# Tuning a minibinder against an ArsR-type helix-turn-helix protein

The target is a bacterial HTH arsR-type domain-containing protein: MPLDIDEIIKALSHPVRRDMLRWLKEPEKYFVEQDHPFEIGVCAGKFDQRTGLSQSTVSVHLATLQRAGLVTSRRVGQWNFFKRNEETIQAFLDQLGDEL

The starting binder has 93 residues: SSALEELLKEFEAEDGVAPQALGIIVVRYLGDDADEFAEESDDQQLERLIELFEKISEAQIGELVAELRALIADPDFDPQDFVDVVADYLEAQ

Backbone model:
């Protein structure tokens, strides 16, 4: 599937979204303990706790990353868990290195 | 509509998948304004959400709210189902 470079660049233009991606590299280091293992991802509410931002604001940031393909979500019961999409991230870095 | 406003306020008070569904709607329908939305106060965000639905008739708003309430009452509630219902009403206009 071809990358939407402009969408990815727009998603990366906000420092909070870059922080979220960095934190998702080492979720055990940056997030408080959650009831589910971090292997399935980080629950959206943990981002609220870490950033101090509202649920609505965090949800927009996560949806922006998801629309760009930089994160994926997995639903378990009433909660969504977010992970980095390493394939898309690596493909973006490779393409950016080739074109710049 | 006061019924829509009450539903949206209930979502702000809940934890879980309902706020994510609203986030997806914001990104999809506000586009480049979504980052501005993210920086606004809770009251301004609520006003922007109500404004998003303004083109839908009052009768159709009542139907939309009833459908969304039935979805969130389902213990297997999927935020994508919520987004799909909202999209059907917005795009039928």
């Amino acid at each position: 599937m071809p990358l939407d470079i402009d969408e990815i660049i727009k998603a990366l233009s906000h420092p909070v979204r870059r922080d979220m991606l960095r934190w998702l590299k080492e979720p055990e280091k940056y997030f408080v303990e959650q009831d589910h293992p971090f292997e399935i991802g980080v629950c959206a509410g943990k981002f609220d706790q870490r950033t101090g931002l509202s649920q609505s604001t965090v949800s927009v940031h996560l949806a922006t990353l998801q629309r760009a393909g930089l994160v994926t979500s997995r639903r378990v019961g009433q909660w969504n868990f977010f992970k980095r999409n390493e394939e898309t991230i690596q493909a973006f870095l490779d393409q950016l290195g080739d074109e710049l | 509509s006061s019924a829509l406003e009450e539903l949206l306020k209930e979502f702000e008070a809940e934890d879980g998948v309902a706020p994510q569904a609203l986030g997806i709607i914001v990104v999809r329908y506000l586009g480049d304004d979504a980052d501005e939305f993210a920086e606004e106060s809770d009251d301004q965000q609520l006003e922007r959400l109500i404004e998003l639905f303004e083109k839908i008739s009052e009768a159709q708003i009542g139907e939309l709210v009833a459908e969304l309430r039935a979805l969130i009452a389902d213990p297997d509630f999927d935020p994508q189902d919520f987004v799909d219902v909202v999209a059907d009403y917005l795009e039928a206009q």

The site centers on the target's helical stretch from Gln55 to Arg67, where Val60 and Ala63 offer a nonpolar patch among polar neighbors. The target's Arg75 to Phe82 segment adds strands and a loop, while its Lys10 and Arg17 form salt bridges with binder Asp32 and Asp35.

None of these binders was made or tested; all structures and binding effects are predictions. Each step modifies the template, meaning the best design so far, and substitutions carry forward only when they improve on it.

## Step 1: E39D and F77G

Together, the E39D and F77G substitutions are predicted to be about neutral for affinity. Binder Glu39 hydrogen-bonds to target His14, which the shorter aspartate hardly reaches. Binder position 77 bonds to target Arg75 through its backbone, so glycine serves too. Binder Val17 also loses contact with target Gln78 and Trp79, without evident cost.

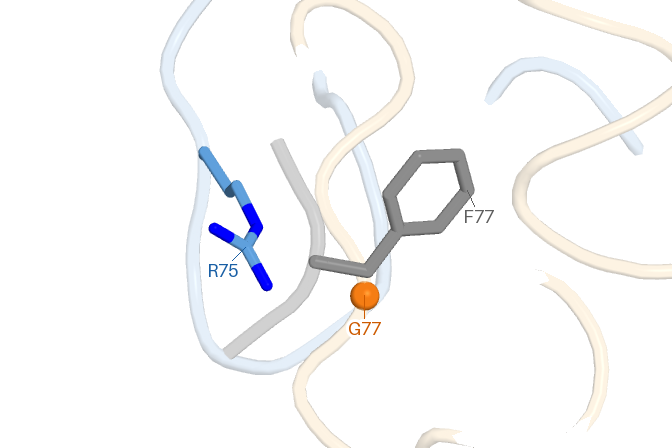
F77G beside target Arg75, with the old side chain in gray, the new residue in orange and the target in blue. Only one of the repeated predictions is pictured each time, with dashes for its possible hydrogen bonds; the text counts only contacts that most of the models share.

## Step 2: D76S

D76S is evaluated for its effect on binding, and the computed call is neutral. Aspartate and serine in this binder loop make the same backbone hydrogen bond to target Arg75, suggesting that the negative charge adds little.

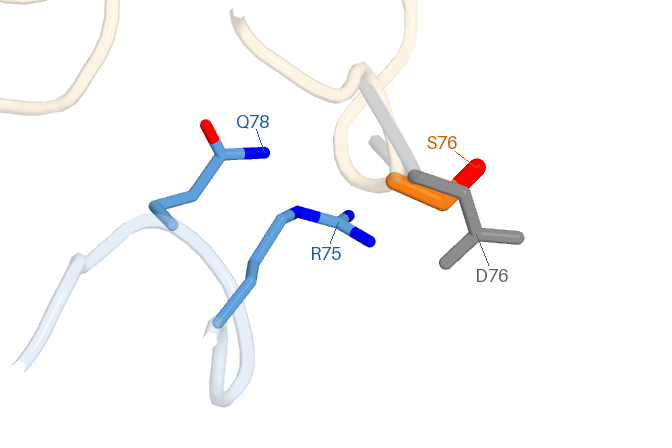
D76S with target Arg75 and Gln78.

## Step 3: V27M

What V27M produces in the model is much weaker binding. Val27, in binder helix 2, nestles against target Val60, Ala63, Thr64 and Arg67, and its backbone hydrogen-bonds to that arginine. Methionine retains only the Ala63 and Thr64 contacts. A compact, branched side chain apparently fits here better than a long, flexible one.

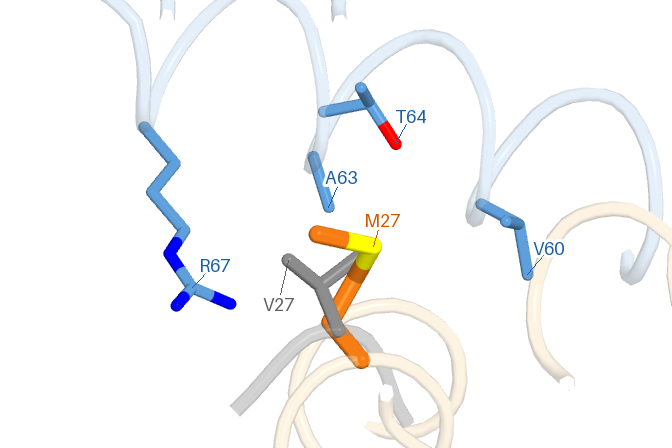
V27M with target Val60, Ala63, Thr64 and Arg67.

## Step 4: G23T and V27L

Checked in silico, G23T with V27L looks like a major downgrade. Binder Gly23 lies about a helical turn from Val27, grazing target Ser59, Val60 and Ala63. The variant cannot be placed reliably on the target, so its contacts are unknown. Added bulk may hold the helices apart, but neither substitution can be blamed alone.

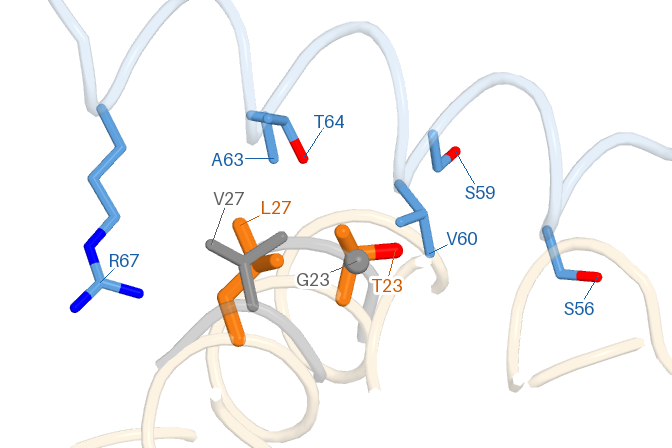
G23T and V27L with target Ser59, Val60, Ala63, Thr64 and Arg67.

## Step 5: Q45V

If you make Q45V, predicted binding drops sharply. Gln45, in binder helix 4, hydrogen-bonds to target Thr57; valine lacks a polar side chain and rests against target Ser56 instead. Binder Ala38 also loses its packing against target Val60. New hydrogen bonds from binder Glu40 and Asp42 apparently fail to compensate.

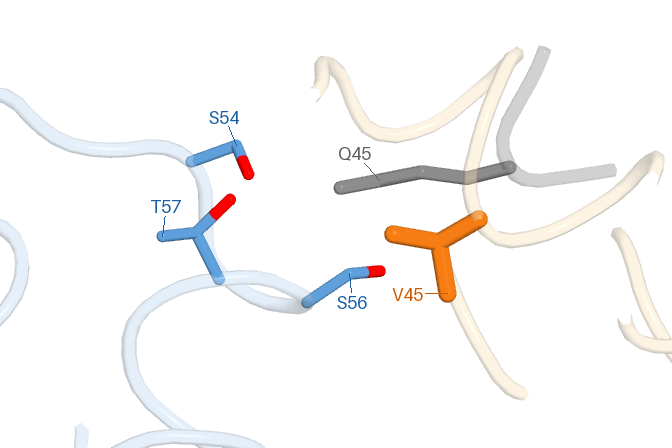
Q45V with target Ser54, Ser56 and Thr57.

## Step 6: E12M and P19G

For E12M with P19G, the predicted binding outlook is positive. Glu12, in binder helix 1, only brushes target Gln55 and Ser56, whereas methionine packs against Ser56 and forms a backbone-to-backbone hydrogen bond with it. In binder helix 2, Gly19 gives up proline's contact with target Gln55 but keeps the backbone bond to target Ser59.

Nearby, binder Asp15 settles against target Gly45 and Gln55. The region may seat more closely, though the credit cannot be divided between the substitutions. Both enter the template.

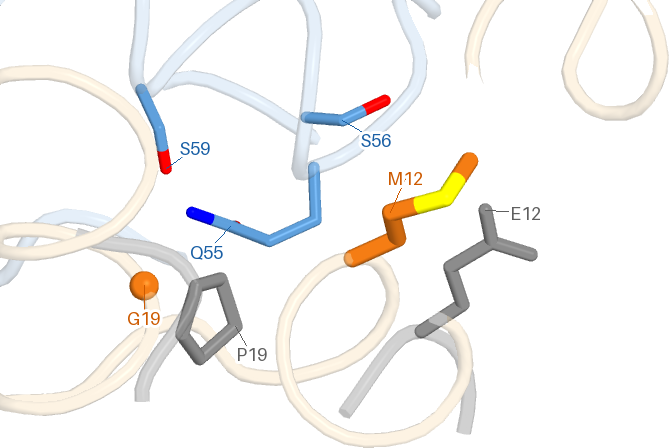
E12M and P19G with target Gln55, Ser56 and Ser59.

## Step 7: A13P and V17I

The A13P and V17I substitutions leave predicted affinity about the same. Binder position 13 skims target Gln55 either way. At binder position 17, isoleucine keeps valine's packing against target Arg75 and Gln78 and its backbone bond to Gln78, and also reaches target Trp79 and Asn80. Hydrogen bonds lost from binder Gly19 and Gln20 may offset that gain.

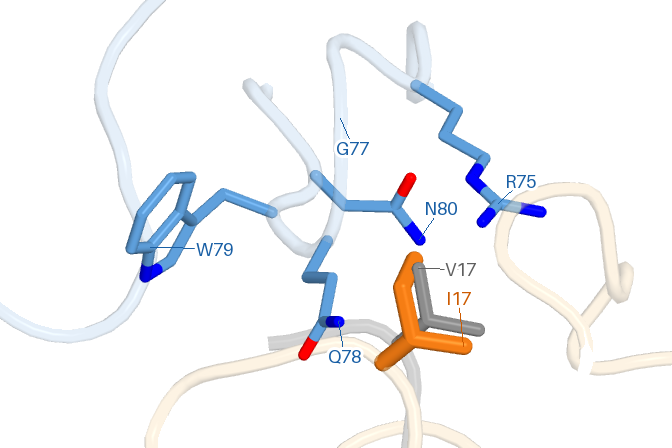
V17I with target Arg75, Gln78, Trp79 and Asn80.

## Step 8: P79S

When P79S is evaluated for binding, the computed call is favorable. Pro79, in binder helix 6, has no consistent target contact, while serine lightly touches target Asn80. Binder Pro75 also gains a backbone hydrogen bond to target Gln78. Removing the rigid ring may let the preceding loop adjust to the target. P79S joins the template.

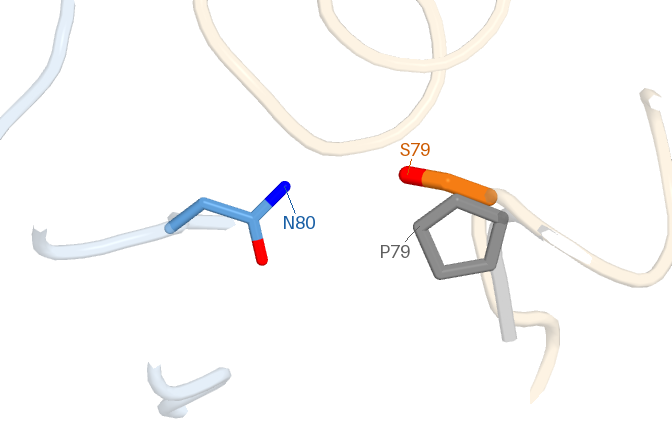
P79S with target Asn80.

## Step 9: E14L

What E14L yields is essentially unaltered predicted binding. Glu14, in a binder loop, makes a backbone hydrogen bond to target Gln55, which leucine merely grazes. Binder Met12 and Pro75 lose backbone bonds too, while binder Leu22 gains packing against target Ser56, perhaps balancing the losses.

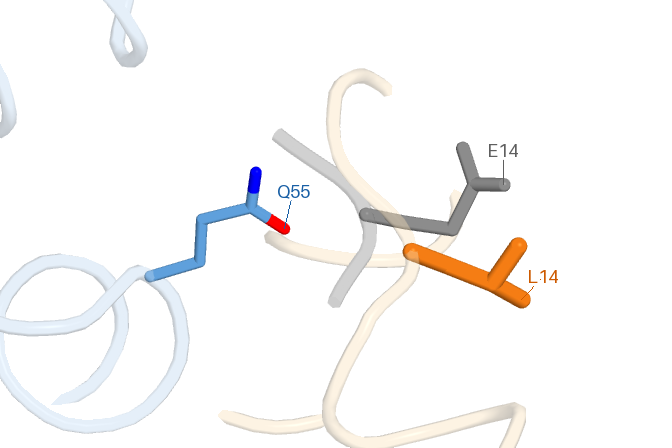
E14L with target Gln55.

## Step 10: A38N

In silico, A38N looks like a downgrade. Ala38, in binder helix 3, hydrogen-bonds through its backbone to target Thr57. Asparagine trades this for packing against target Thr57 and Val60, and binder Glu39 loses its bond to target His14. The larger side chain probably hinders the backbone's close approach.

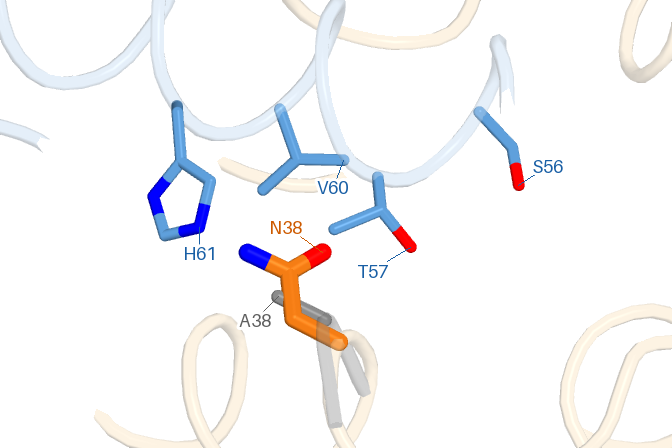
A38N with target Ser56, Thr57, Val60 and His61.

## Step 11: D15F

If you make D15F, modelled binding goes down. Asp15, in a binder loop, lies against target Gly45, Gln55 and Trp79. Phenylalanine keeps these partners and adds target Asp48, but binder Met12 loses its backbone bond to target Ser56. That loss is tolerated in step 9, so the contacts do not fully explain the decline.

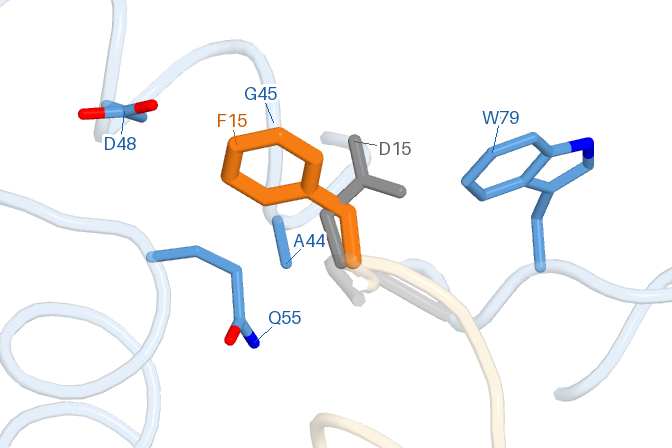
D15F with target Gly45, Asp48, Gln55 and Trp79.

## Step 12: G23Y

The predicted outlook for G23Y is strongly negative. Where binder Gly23 scarcely meets the target helix, tyrosine presses against its Ser56, Ser59 and Val60. Binder Met12 loses its hold on Ser56, and binder Asp15 ends up near the like-charged target Asp48. As step 4 also suggests, this position may have little room for a side chain.

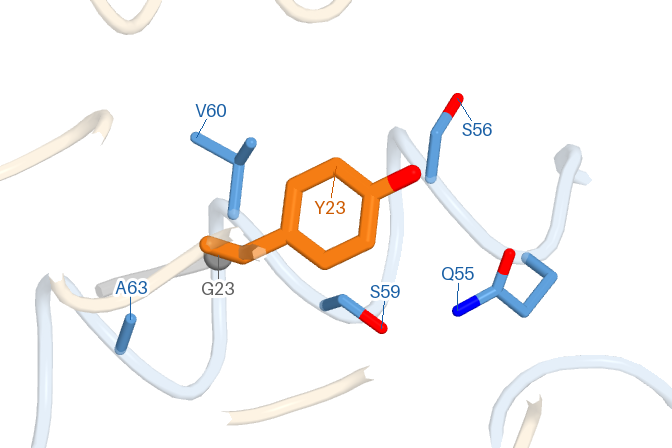
G23Y with target Ser56, Ser59, Val60 and Ala63.

## Step 13: E14D

The E14D substitution enhances predicted affinity. Binder Glu14's backbone bond to target Gln55 disappears, and aspartate makes only glancing contact with target Gln55 and Ser59. These contacts do not explain the gain, although a shorter acidic side chain might favor the loop's bound shape. E14D joins the template.

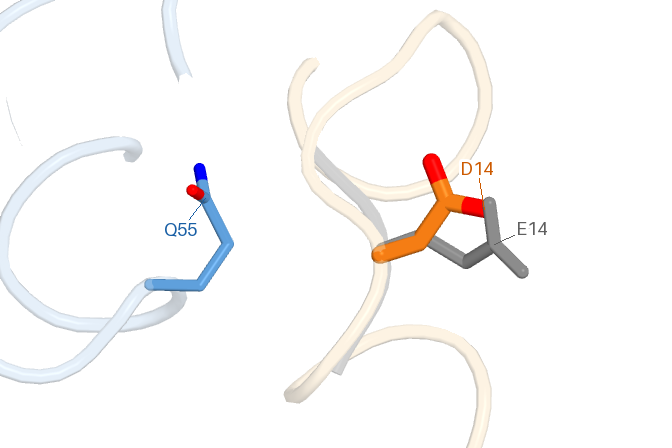
E14D with target Gln55.

## Step 14: Q45W

For Q45W, the computed call on binding is strongly unfavorable. In this template, binder Gln45 hydrogen-bonds to target Ser56 and Thr57. Tryptophan instead lies against target Ser56 and Val60, and binder Met12 loses its packing. With both valine and tryptophan faring badly, glutamine's amide seems well matched to these hydroxyl-bearing residues.

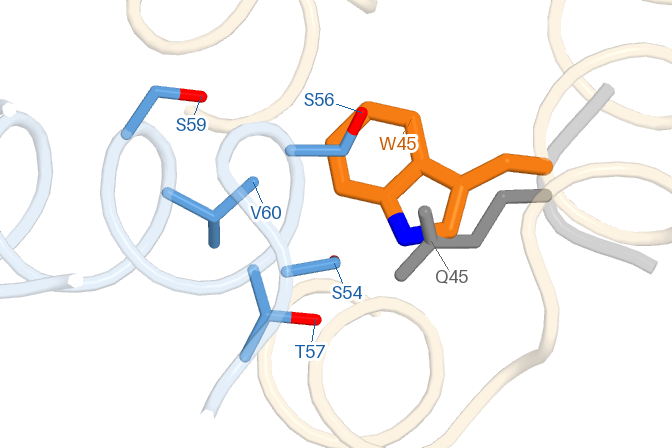
Q45W with target Ser56, Thr57 and Val60.

## Step 15: G16S and D78L

What G16S and D78L produce together is far weaker predicted binding. Both sit in binder loops. Serine packs against target Gln78 and Trp79, which glycine only skims, while leucine loses aspartate's contact with target Arg75. Hydrogen bonds from binder Asp76 to target Arg75 and from binder Ser79 to target Asn80 also vanish. Crowding at position 16 or removing an acid beside arginine could each contribute.

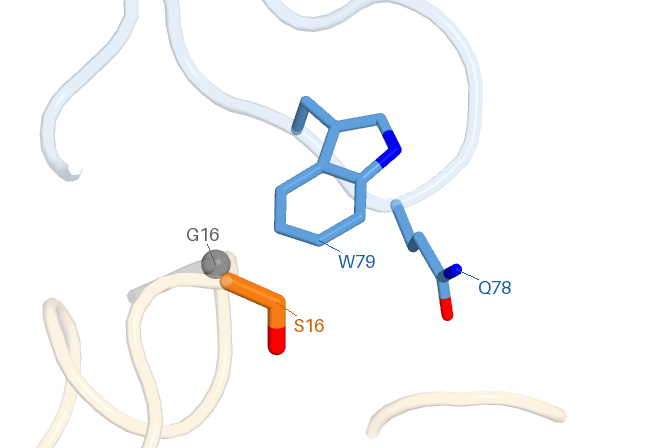
G16S with target Gln78 and Trp79.

## Step 16: F77Y

Checked in silico, F77Y looks like a wash. Tyrosine keeps binder Phe77's backbone bond to target Arg75 but loses its packing against target Gln78. As in step 1, the backbone seems to matter more here than the ring.

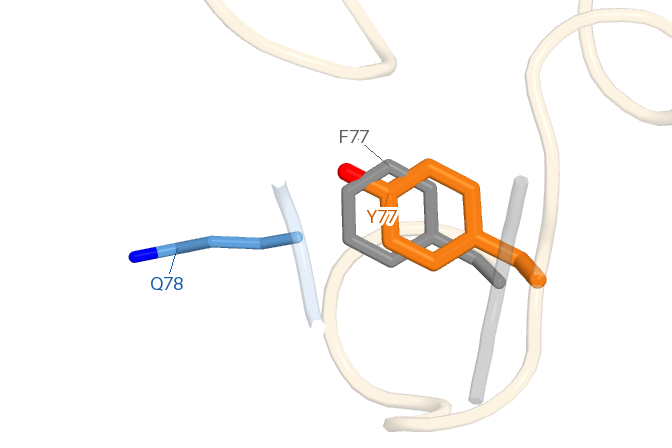
F77Y with target Gln78.

## Step 17: M12Y

If you make M12Y, binding is expected to fall. Tyrosine still rests against target Ser56 but lacks binder Met12's backbone bond to it. Binder Gly19 and Pro75 lose bonds to target Ser59 and Arg75, respectively, and binder Asp15 approaches the negatively charged target Asp48. The rigid ring may unsettle a fit that flexible methionine allows.

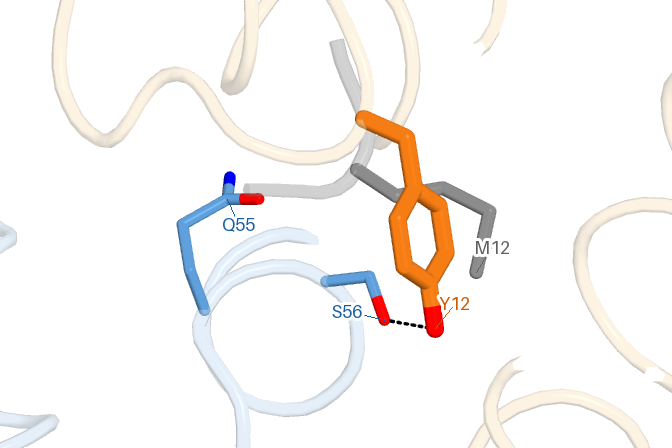
M12Y with target Gln55 and Ser56.

## The final design

The best design is the template from step 13, which carries E12M, E14D, P19G and P79S. It is predicted to bind far better than the start, with a confidently modelled interface.

Its sequence is: SSALEELLKEFMADDGVAGQALGIIVVRYLGDDADEFAEESDDQQLERLIELFEKISEAQIGELVAELRALIADPDFDSQDFVDVVADYLEAQ

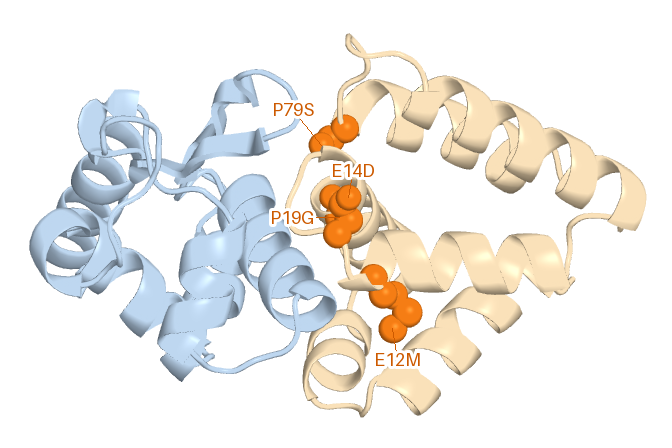
The final complex, with the target in pale blue, the binder in pale orange and side chains that differ from the start as orange spheres.

## What this target wants

The predictions favor a close fit against the target's Gln55 to Arg67 helix. On the binder, that means glycine at 23, compact valine at 27 and small alanine at 38, with nonpolar Val26 and Phe37 covering target Val60. Target Ser56 and Thr57 are best served by the polar amide of binder Gln45. Nearby, the favored binder residues are flexible Met12 together with Gly19, and short, acidic Asp14 and Asp15.

Around target Arg75 and Gln78, the modelled hydrogen bonds come from the backbone of binder positions 17 and 75 to 77, and the side-chain changes tried at 17, 76 and 77 are tolerated. The predictions prefer serine to proline at binder position 79, facing target Asn80, and support keeping the binder's Gly16 and Asp78 as a pair. Binder Asp32 and Asp35 retain their salt bridges, though neither is varied.

The changes to avoid, by these predictions, are added bulk at binder positions 23, 27 and 38, hydrophobic replacements for Gln45, and aromatic rings at 12 and 15. A larger side chain can touch more of this target and still weaken predicted binding.